The target is plastocyanin from Sulfitobacter.

Target sequence: MLSKFFLRAATTAAALTCIAGSASAETYRIIMLDYTFFPEISFVQPGDVVIFDNASGQSRDIKADDESWEVRDIGAGTEKSLTIVEGMPNKFISVVPSAGDPAADENGNIQVVGTLNFSVQN

Starting binder sequence: SQLEEFERYMEKEMKQFFKFIKKKAKKAKSKKERKKLKAMMKEVMKNMPKQQKRFLQQAQQQQ

Computed backbone of the complex, before any changes:
């Protein structure tokens, strides 16, 4: 009887160790490399600001996997930001023309994928 | 564990980034390019603790 209570209390306390107050919004960068994002996975919450820093040699676009948002015309060596809001999908992509590359798709493009992670459950 | 997987992921990402920076530094032909690479490295180093903080917050919300 008491051991079940202690076990349940310990489990509940660990499970209900809630966020110890409001997390403040953060600003951080995702660096756009030629064929990858760095980091590939960004841990975010609504209110954060992500800066897409285009370190590739070409102008780039980024869009949500479901196309619900986009950031267009990020010039080479420039940056643009995205404010994170609730409901954004986990995946975003940048389509890079790379005709002749064995990794390119039927249209001669490589899709560079990044992830916004709102939960560690994945 | 989730923390070990996160640390392995961050180590992998940092190795890829340093490889990229080294390659770009060898090709840099101007002071402006080198200054930009140094600034980028500084921003990456600032980003790491922010990402760890978010990961830990999300892990605490789960289970």
């Amino acid at each position: 009887m008491l051991s079940k209570f202690f076990l349940r209390a310990a489990t509940t306390a660990a499970a209900l160790t809630c966020i110890a107050g409001s997390a403040s919004a953060e600003t951080y960068r995702i660096i756009m490399l030629d064929y990858t994002f760095f980091p590939e996975i960004s841990f975010v919450q609504p209110g954060d600001v992500v800066i897409f820093d285009n370190a590739s040699g070409q102008s780039r676009d980024i869009k949500a996997d479901d196309e619900s948002w986009e950031v267009r015309d990020i010039g080479a060596g420039t940056e643009k930001s995205l404010t994170i809001v609730e409901g954004m999908p986990n995946k975003f992509i940048s389509v890079v023309p790379s005709a002749g590359d064995p990794a390119a798709d039927e249209n001669g493009n490589i899709q560079v994928v990044g992830t916004l992670n709102f939960s560690v459950q994945n | 564990s989730q923390l070990e997987e996160f640390e392995r992921y961050m180590e992998k990402e940092m190795k890829q980034f340093f490889k990229f920076i080294k390659k770009k530094a060898k090709k840099a032909k101007s002071k402006k390019e080198r200054k930009k690479l140094k600034a980028m490295m500084k921003e990456v180093m600032k980003n790491m603790p922010k990402q760890q903080k978010r990961f830990l917050q999300q892990a605490q919300q789960q289970q």

All structures and binding effects described here are computational predictions, and none has been tested experimentally.

The first step changed the binder's glutamine 2 to leucine and glutamate 11 to alanine, and predicted binding was unchanged. Gln2, in a loop, had only grazed the target's Val120, while Leu2 and both versions of residue 11 made no lasting contact. The starting design remained the current lead.

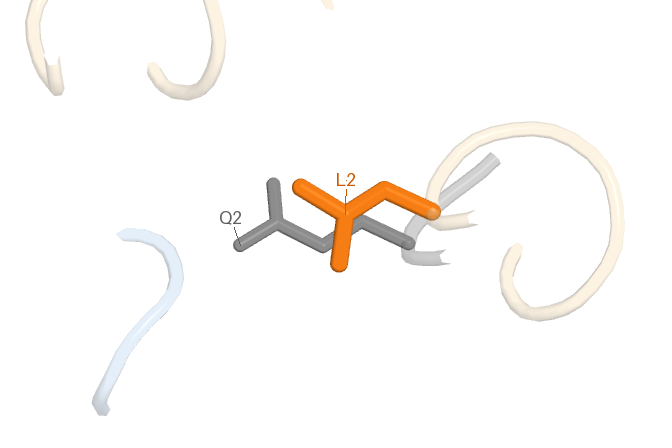
Glutamine 2 to leucine, with no target residue near enough to draw; close-ups show old side chains in gray, new ones in orange and target residues in blue. Throughout, dashed lines are the polar contacts of just the one model drawn; the text follows the consensus of the predictions, so the two can differ.

Changing glutamate 13 to glutamine, phenylalanine 17 to tyrosine, lysine 53 to histidine and glutamine 58 to methionine ranked worse. The variant could not be placed reliably on the target, so only the old contacts offered clues. Glu13 and Phe17 had both rested on the target's Phe38, Lys53 had formed a salt bridge with its Glu26, and Gln58 had hydrogen-bonded to its backbone at Val44 and Asn117. Methionine cannot make those side-chain bonds, though any of the changes could have been responsible.

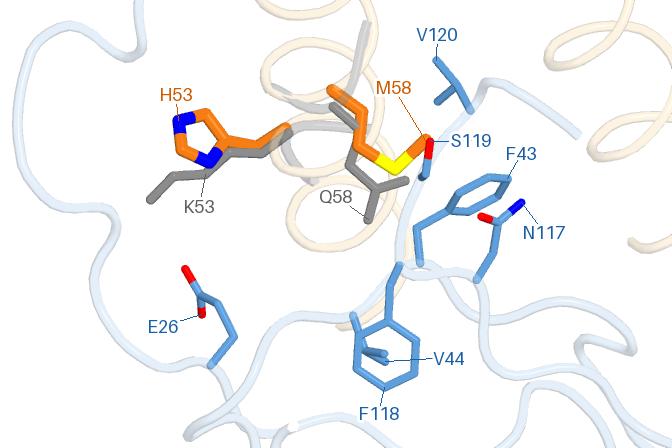
Glutamine 58 to methionine and lysine 53 to histidine, overlaid on the earlier pose near target Glu26, Val44 and Asn117.

Valine 44 to alanine, in the binder's second helix, was predicted to be neutral and was not kept. Valine had packed against the target's Phe38, which alanine hardly reached, and the binder also lost some packing on target Tyr28 and Phe43. The valine's bulk was apparently dispensable.

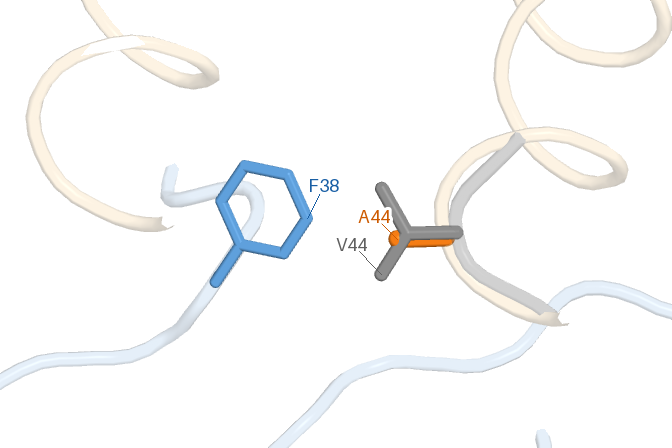
Valine 44 to alanine beside target Phe38.

The next step combined lysine 36 to glutamate, asparagine 47 to aspartate, phenylalanine 55 to serine and glutamine 57 to glutamate. Predicted binding was reduced, and the binding pose became uncertain. Lys36 and Asn47 had hydrogen-bonded to the target backbone at Gly77 and Arg29, Phe55 had covered target Phe43 and Val120, and Gln57 had made little contact. Losing the aromatic ring or adding negative charge against an acidic target could each explain the result.

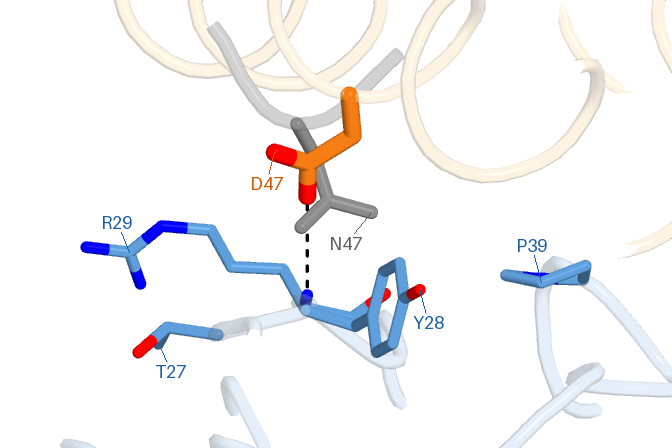
Asparagine 47 to aspartate near target Tyr28, Arg29 and Pro39.

On its own, alanine 59 to glycine ranked worse and gave no dependable pose. Ala59 had only brushed the target's Val120, so lost contact explained little. Glycine may have loosened this end of the second helix, next to the binder's Gln58 and Gln62.

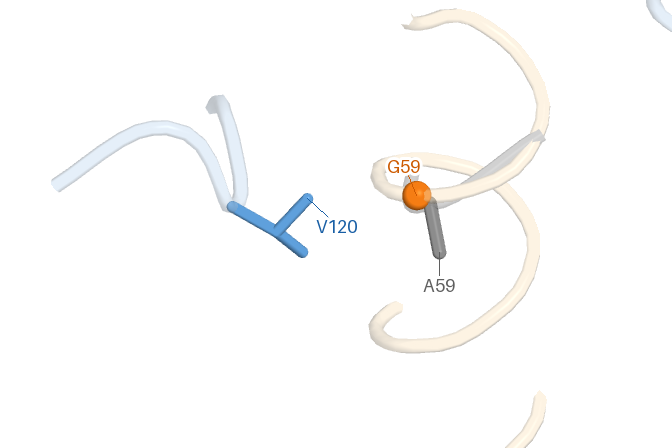
Alanine 59 to glycine, overlaid on the earlier pose beside target Val120.

Glutamate 43 to lysine with valine 44 to glycine left predicted binding unchanged. Lys43 still lay against the target's Arg29, but like charges now replaced a salt bridge, and Gly44 scarcely reached target Ile31 and Phe38. The binder's Met48 gained packing on Phe38 and its Asn47 shifted from Tyr28 to Arg29, which may have compensated. The starting design was still the current lead.

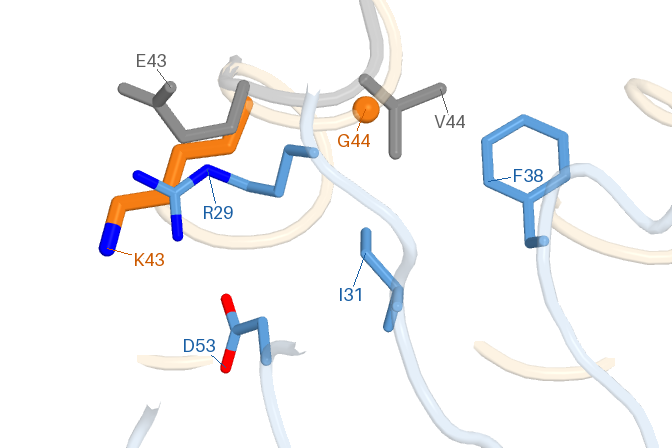
Glutamate 43 to lysine and valine 44 to glycine near target Arg29, Ile31, Phe38 and Asp53.

The following step repeated glutamate 43 to lysine and valine 44 to glycine, adding lysine 12 to arginine and phenylalanine 20 to tryptophan. Predicted binding was improved, and all four were carried into the current lead. In the first helix, Phe20 had packed only on the target's Leu33. The larger Trp20 also reached Ala55 and Asp34, hydrogen-bonding to the latter, as an indole NH can and a phenyl ring cannot. The binder's Lys24 and Lys43 gained salt bridges to target Asp34 and Asp53, respectively. Since the repeated pair had been neutral and residue 12 made no steady contact, tryptophan was the likeliest contributor, although it was never tested alone.

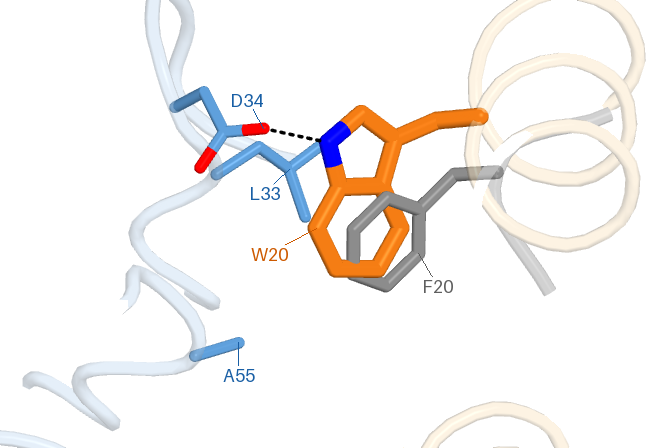
Phenylalanine 20 to tryptophan with target Leu33, Asp34 and Ala55.

Tyrosine 9 to methionine plus arginine 54 to valine was predicted to be deleterious. Met9 packed on the target's Ile41 and Phe43 but lacked the tyrosine's hydrogen bond to the Ile41 backbone. Arg54 had formed a salt bridge with target Asp48 and hydrogen bonds to Ser24, Tyr28 and Gln45, whereas the short, nonpolar valine kept only packing on Tyr28 and Phe43. Both changes thus removed polar anchors.

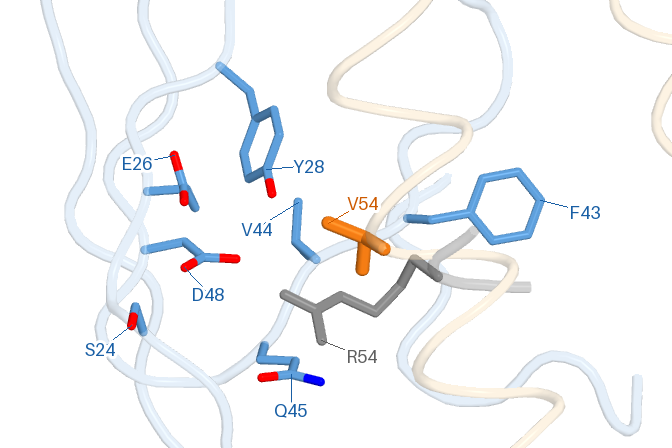
Arginine 54 to valine among target Ser24, Tyr28, Phe43, Gln45 and Asp48.

A variant with glutamine 2 to leucine, glutamate 13 to glutamine, tryptophan 20 to phenylalanine and methionine 48 to alanine ranked worse. Residue 2 stayed peripheral, and Gln13 replaced a like-charge approach to the target's Glu40 with a hydrogen bond. However, Phe20 lost the bond to target Asp34, Ala48 no longer reached Phe38, and the binder's Lys43 lost its bridge to Asp53. These losses probably outweighed any electrostatic relief.

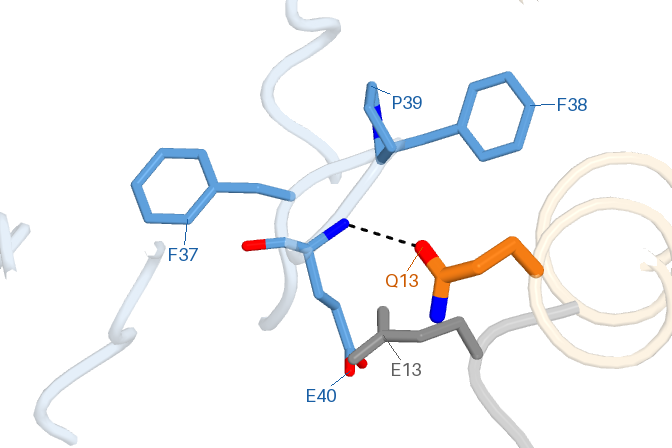
Glutamate 13 to glutamine beside target Phe38, Pro39 and Glu40.

Predicted binding was also reduced by tyrosine 9 to methionine, lysine 43 to glutamine, phenylalanine 55 to tyrosine and glutamine 62 to glutamate. Met9 again lacked the bond to the target's Ile41, uncharged Gln43 lost the bridge to Asp53, and Glu62 had little hold on Val120. Tyr55 preserved the packing on target Phe43 and Val120. The current lead seemed to depend on several modest contacts, whose shares could not be separated.

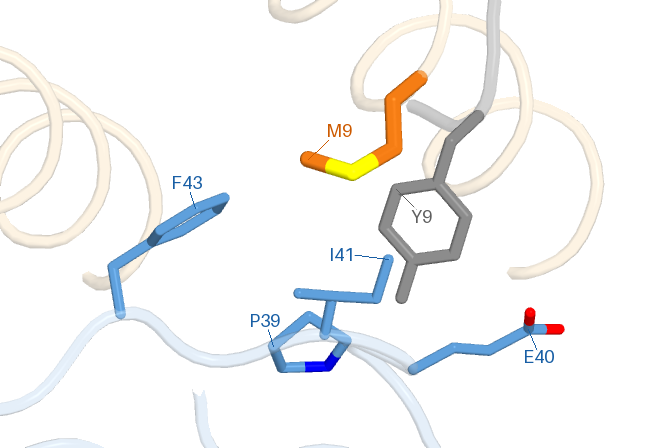
Tyrosine 9 to methionine near target Ile41 and Phe43.

Phenylalanine 17 to isoleucine, arginine 54 to glutamine, phenylalanine 55 to tyrosine and glutamine 58 to lysine together ranked far worse, with no trustworthy pose. Phe17 had spanned the target's Ile31, Leu33 and Phe38, a patch that isoleucine may be too small to cover. Glutamine could not replace the salt bridge from Arg54 to target Asp48, and lysine may have fitted poorly where Gln58 had bonded to the target backbone. Both helices were disturbed at once, leaving the cause open.

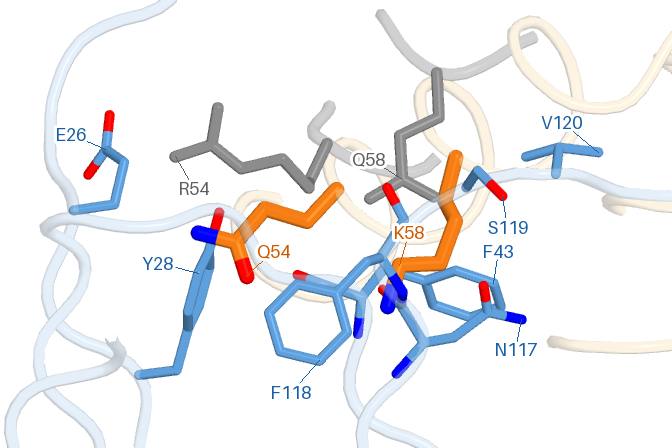
Arginine 54 to glutamine and glutamine 58 to lysine, overlaid on the earlier pose near target Tyr28, Phe43 and Asn117.

Asparagine 47 to threonine was predicted to be beneficial and joined the current lead. Asn47 had leaned on the target's Arg29 and hydrogen-bonded to its backbone, while Thr47 packed on Phe38 and Pro39 instead. Threonine's methyl-bearing branch probably suited that nonpolar surface well enough to repay the lost bond.

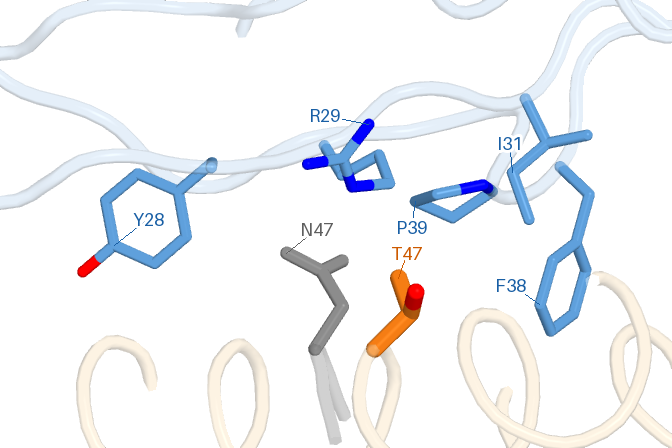
Asparagine 47 to threonine near target Arg29, Phe38 and Pro39.

With glutamate 13 to histidine and arginine 54 to histidine, predicted binding was sharply reduced and the pose was unresolved. Glu13 had packed along the target's Phe38, Pro39 and Glu40 and bonded to the Glu40 backbone. Histidine is shorter than arginine and mostly uncharged, so His54 was unlikely to retain the bridge to target Asp48. Every variant replacing Arg54 had ranked worse, though each carried other changes too.

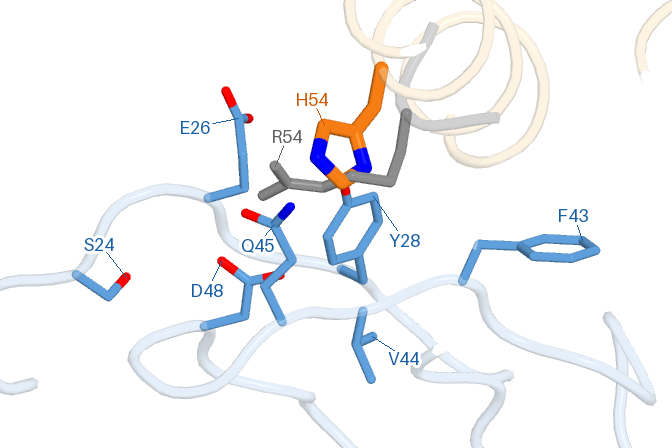
Arginine 54 to histidine near target Tyr28, Gln45 and Asp48.

Phenylalanine 17 to arginine paired with lysine 50 to tryptophan was predicted to be strongly deleterious, and no convincing pose emerged. Arginine would have put a charge on the target's hydrophobic Ile31, Leu33 and Phe38 patch. Lys50 had lain along target Tyr28 and bonded to the Thr27 backbone, an arrangement a rigid tryptophan might not reproduce.

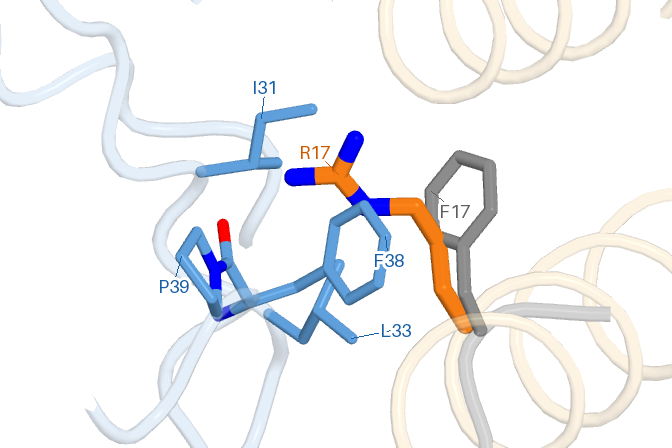
Phenylalanine 17 to arginine, overlaid on the earlier pose at target Ile31, Leu33 and Phe38.

Another step changed phenylalanine 6 to isoleucine, tyrosine 9 to glutamine, glutamine 16 to lysine and glutamine 51 to tryptophan, and it ranked worse. Ile6 still packed on the target's Phe43, and Lys16 gained a salt bridge with its Glu40. Gln9, however, lost the bond to the Ile41 backbone. Trp51 bonded to that backbone in place of Phe43's, and the binder's Thr47 lost contact with target Phe38. The bulky ring may have disturbed the neighboring packing.

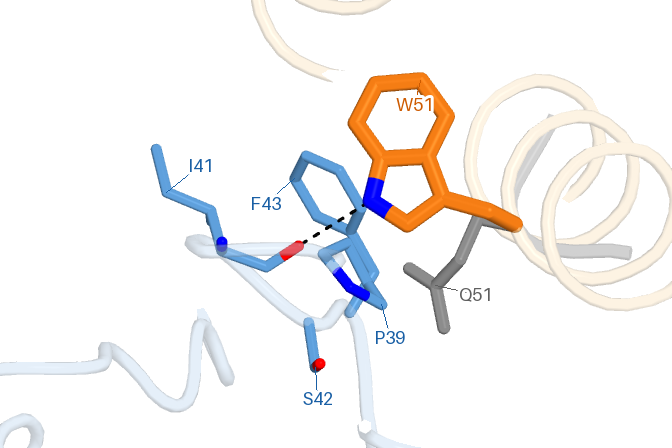
Glutamine 51 to tryptophan with target Pro39, Ile41, Ser42 and Phe43.

Lysine 38 to arginine together with alanine 59 to leucine ranked better, and both were kept. Residue 38 had no steady target contact in either form, and Leu59 only grazed the target's Val120, so the contacts did not explain the gain. Leucine favors helices, which would fit the poor result with glycine here, but its effect was not isolated.

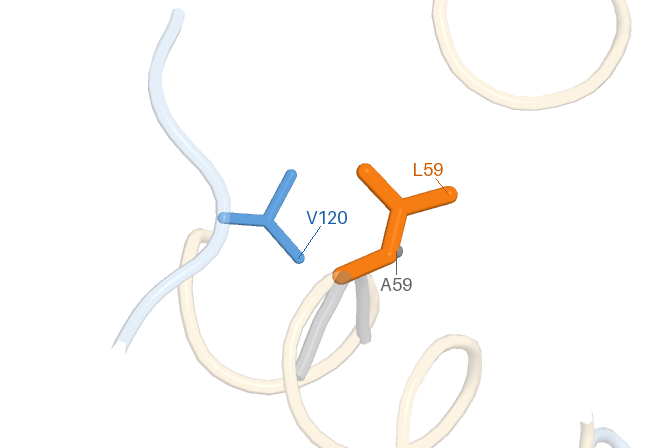
Alanine 59 to leucine beside target Val120.

That design was the best overall and ranked far better than the start, with a confidently modeled interface. It carried the changes to Arg12, Trp20, Arg38, Lys43, Gly44, Thr47 and Leu59.

Final binder sequence: SQLEEFERYMEREMKQFFKWIKKKAKKAKSKKERKKLRAMMKKGMKTMPKQQKRFLQQLQQQQ

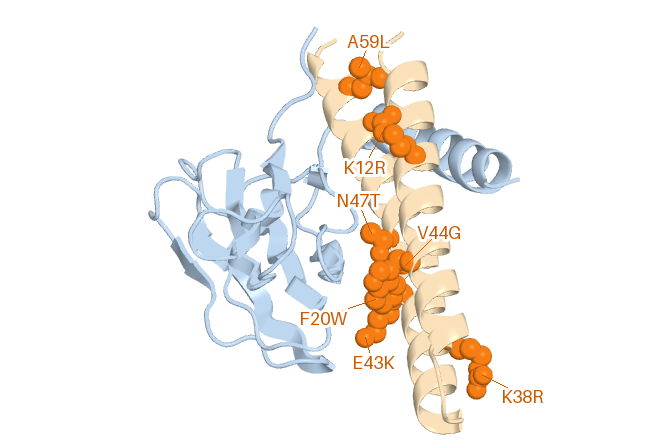
The final complex, with the target in pale blue, the binder in pale orange and side chains that differ from the start as orange spheres.

For this target, the predictions favor covering two nonpolar patches. The one formed by Ile31, Leu33, Phe38, Pro39 and Ala55 takes the binder's Phe17 and Trp20, methionines at 14, 40 and 48, and a small, partly nonpolar threonine at 47. The other, around target Phe43 and Val120, takes the binder's Phe6 and Phe55.

The predictions also favor polar anchors around these patches: binder Arg54 to target Asp48, Trp20 and Lys24 to Asp34, and Lys43 to Asp53, with Tyr9, Glu13, Lys50, Gln51 and Gln58 bonding to the target backbone. Binder position 44 can be small. Avoid glycine at 59 and, on the less certain evidence of combined changes, replacing Tyr9 or Arg54, shrinking Trp20 or Met48, or putting a charge at 17.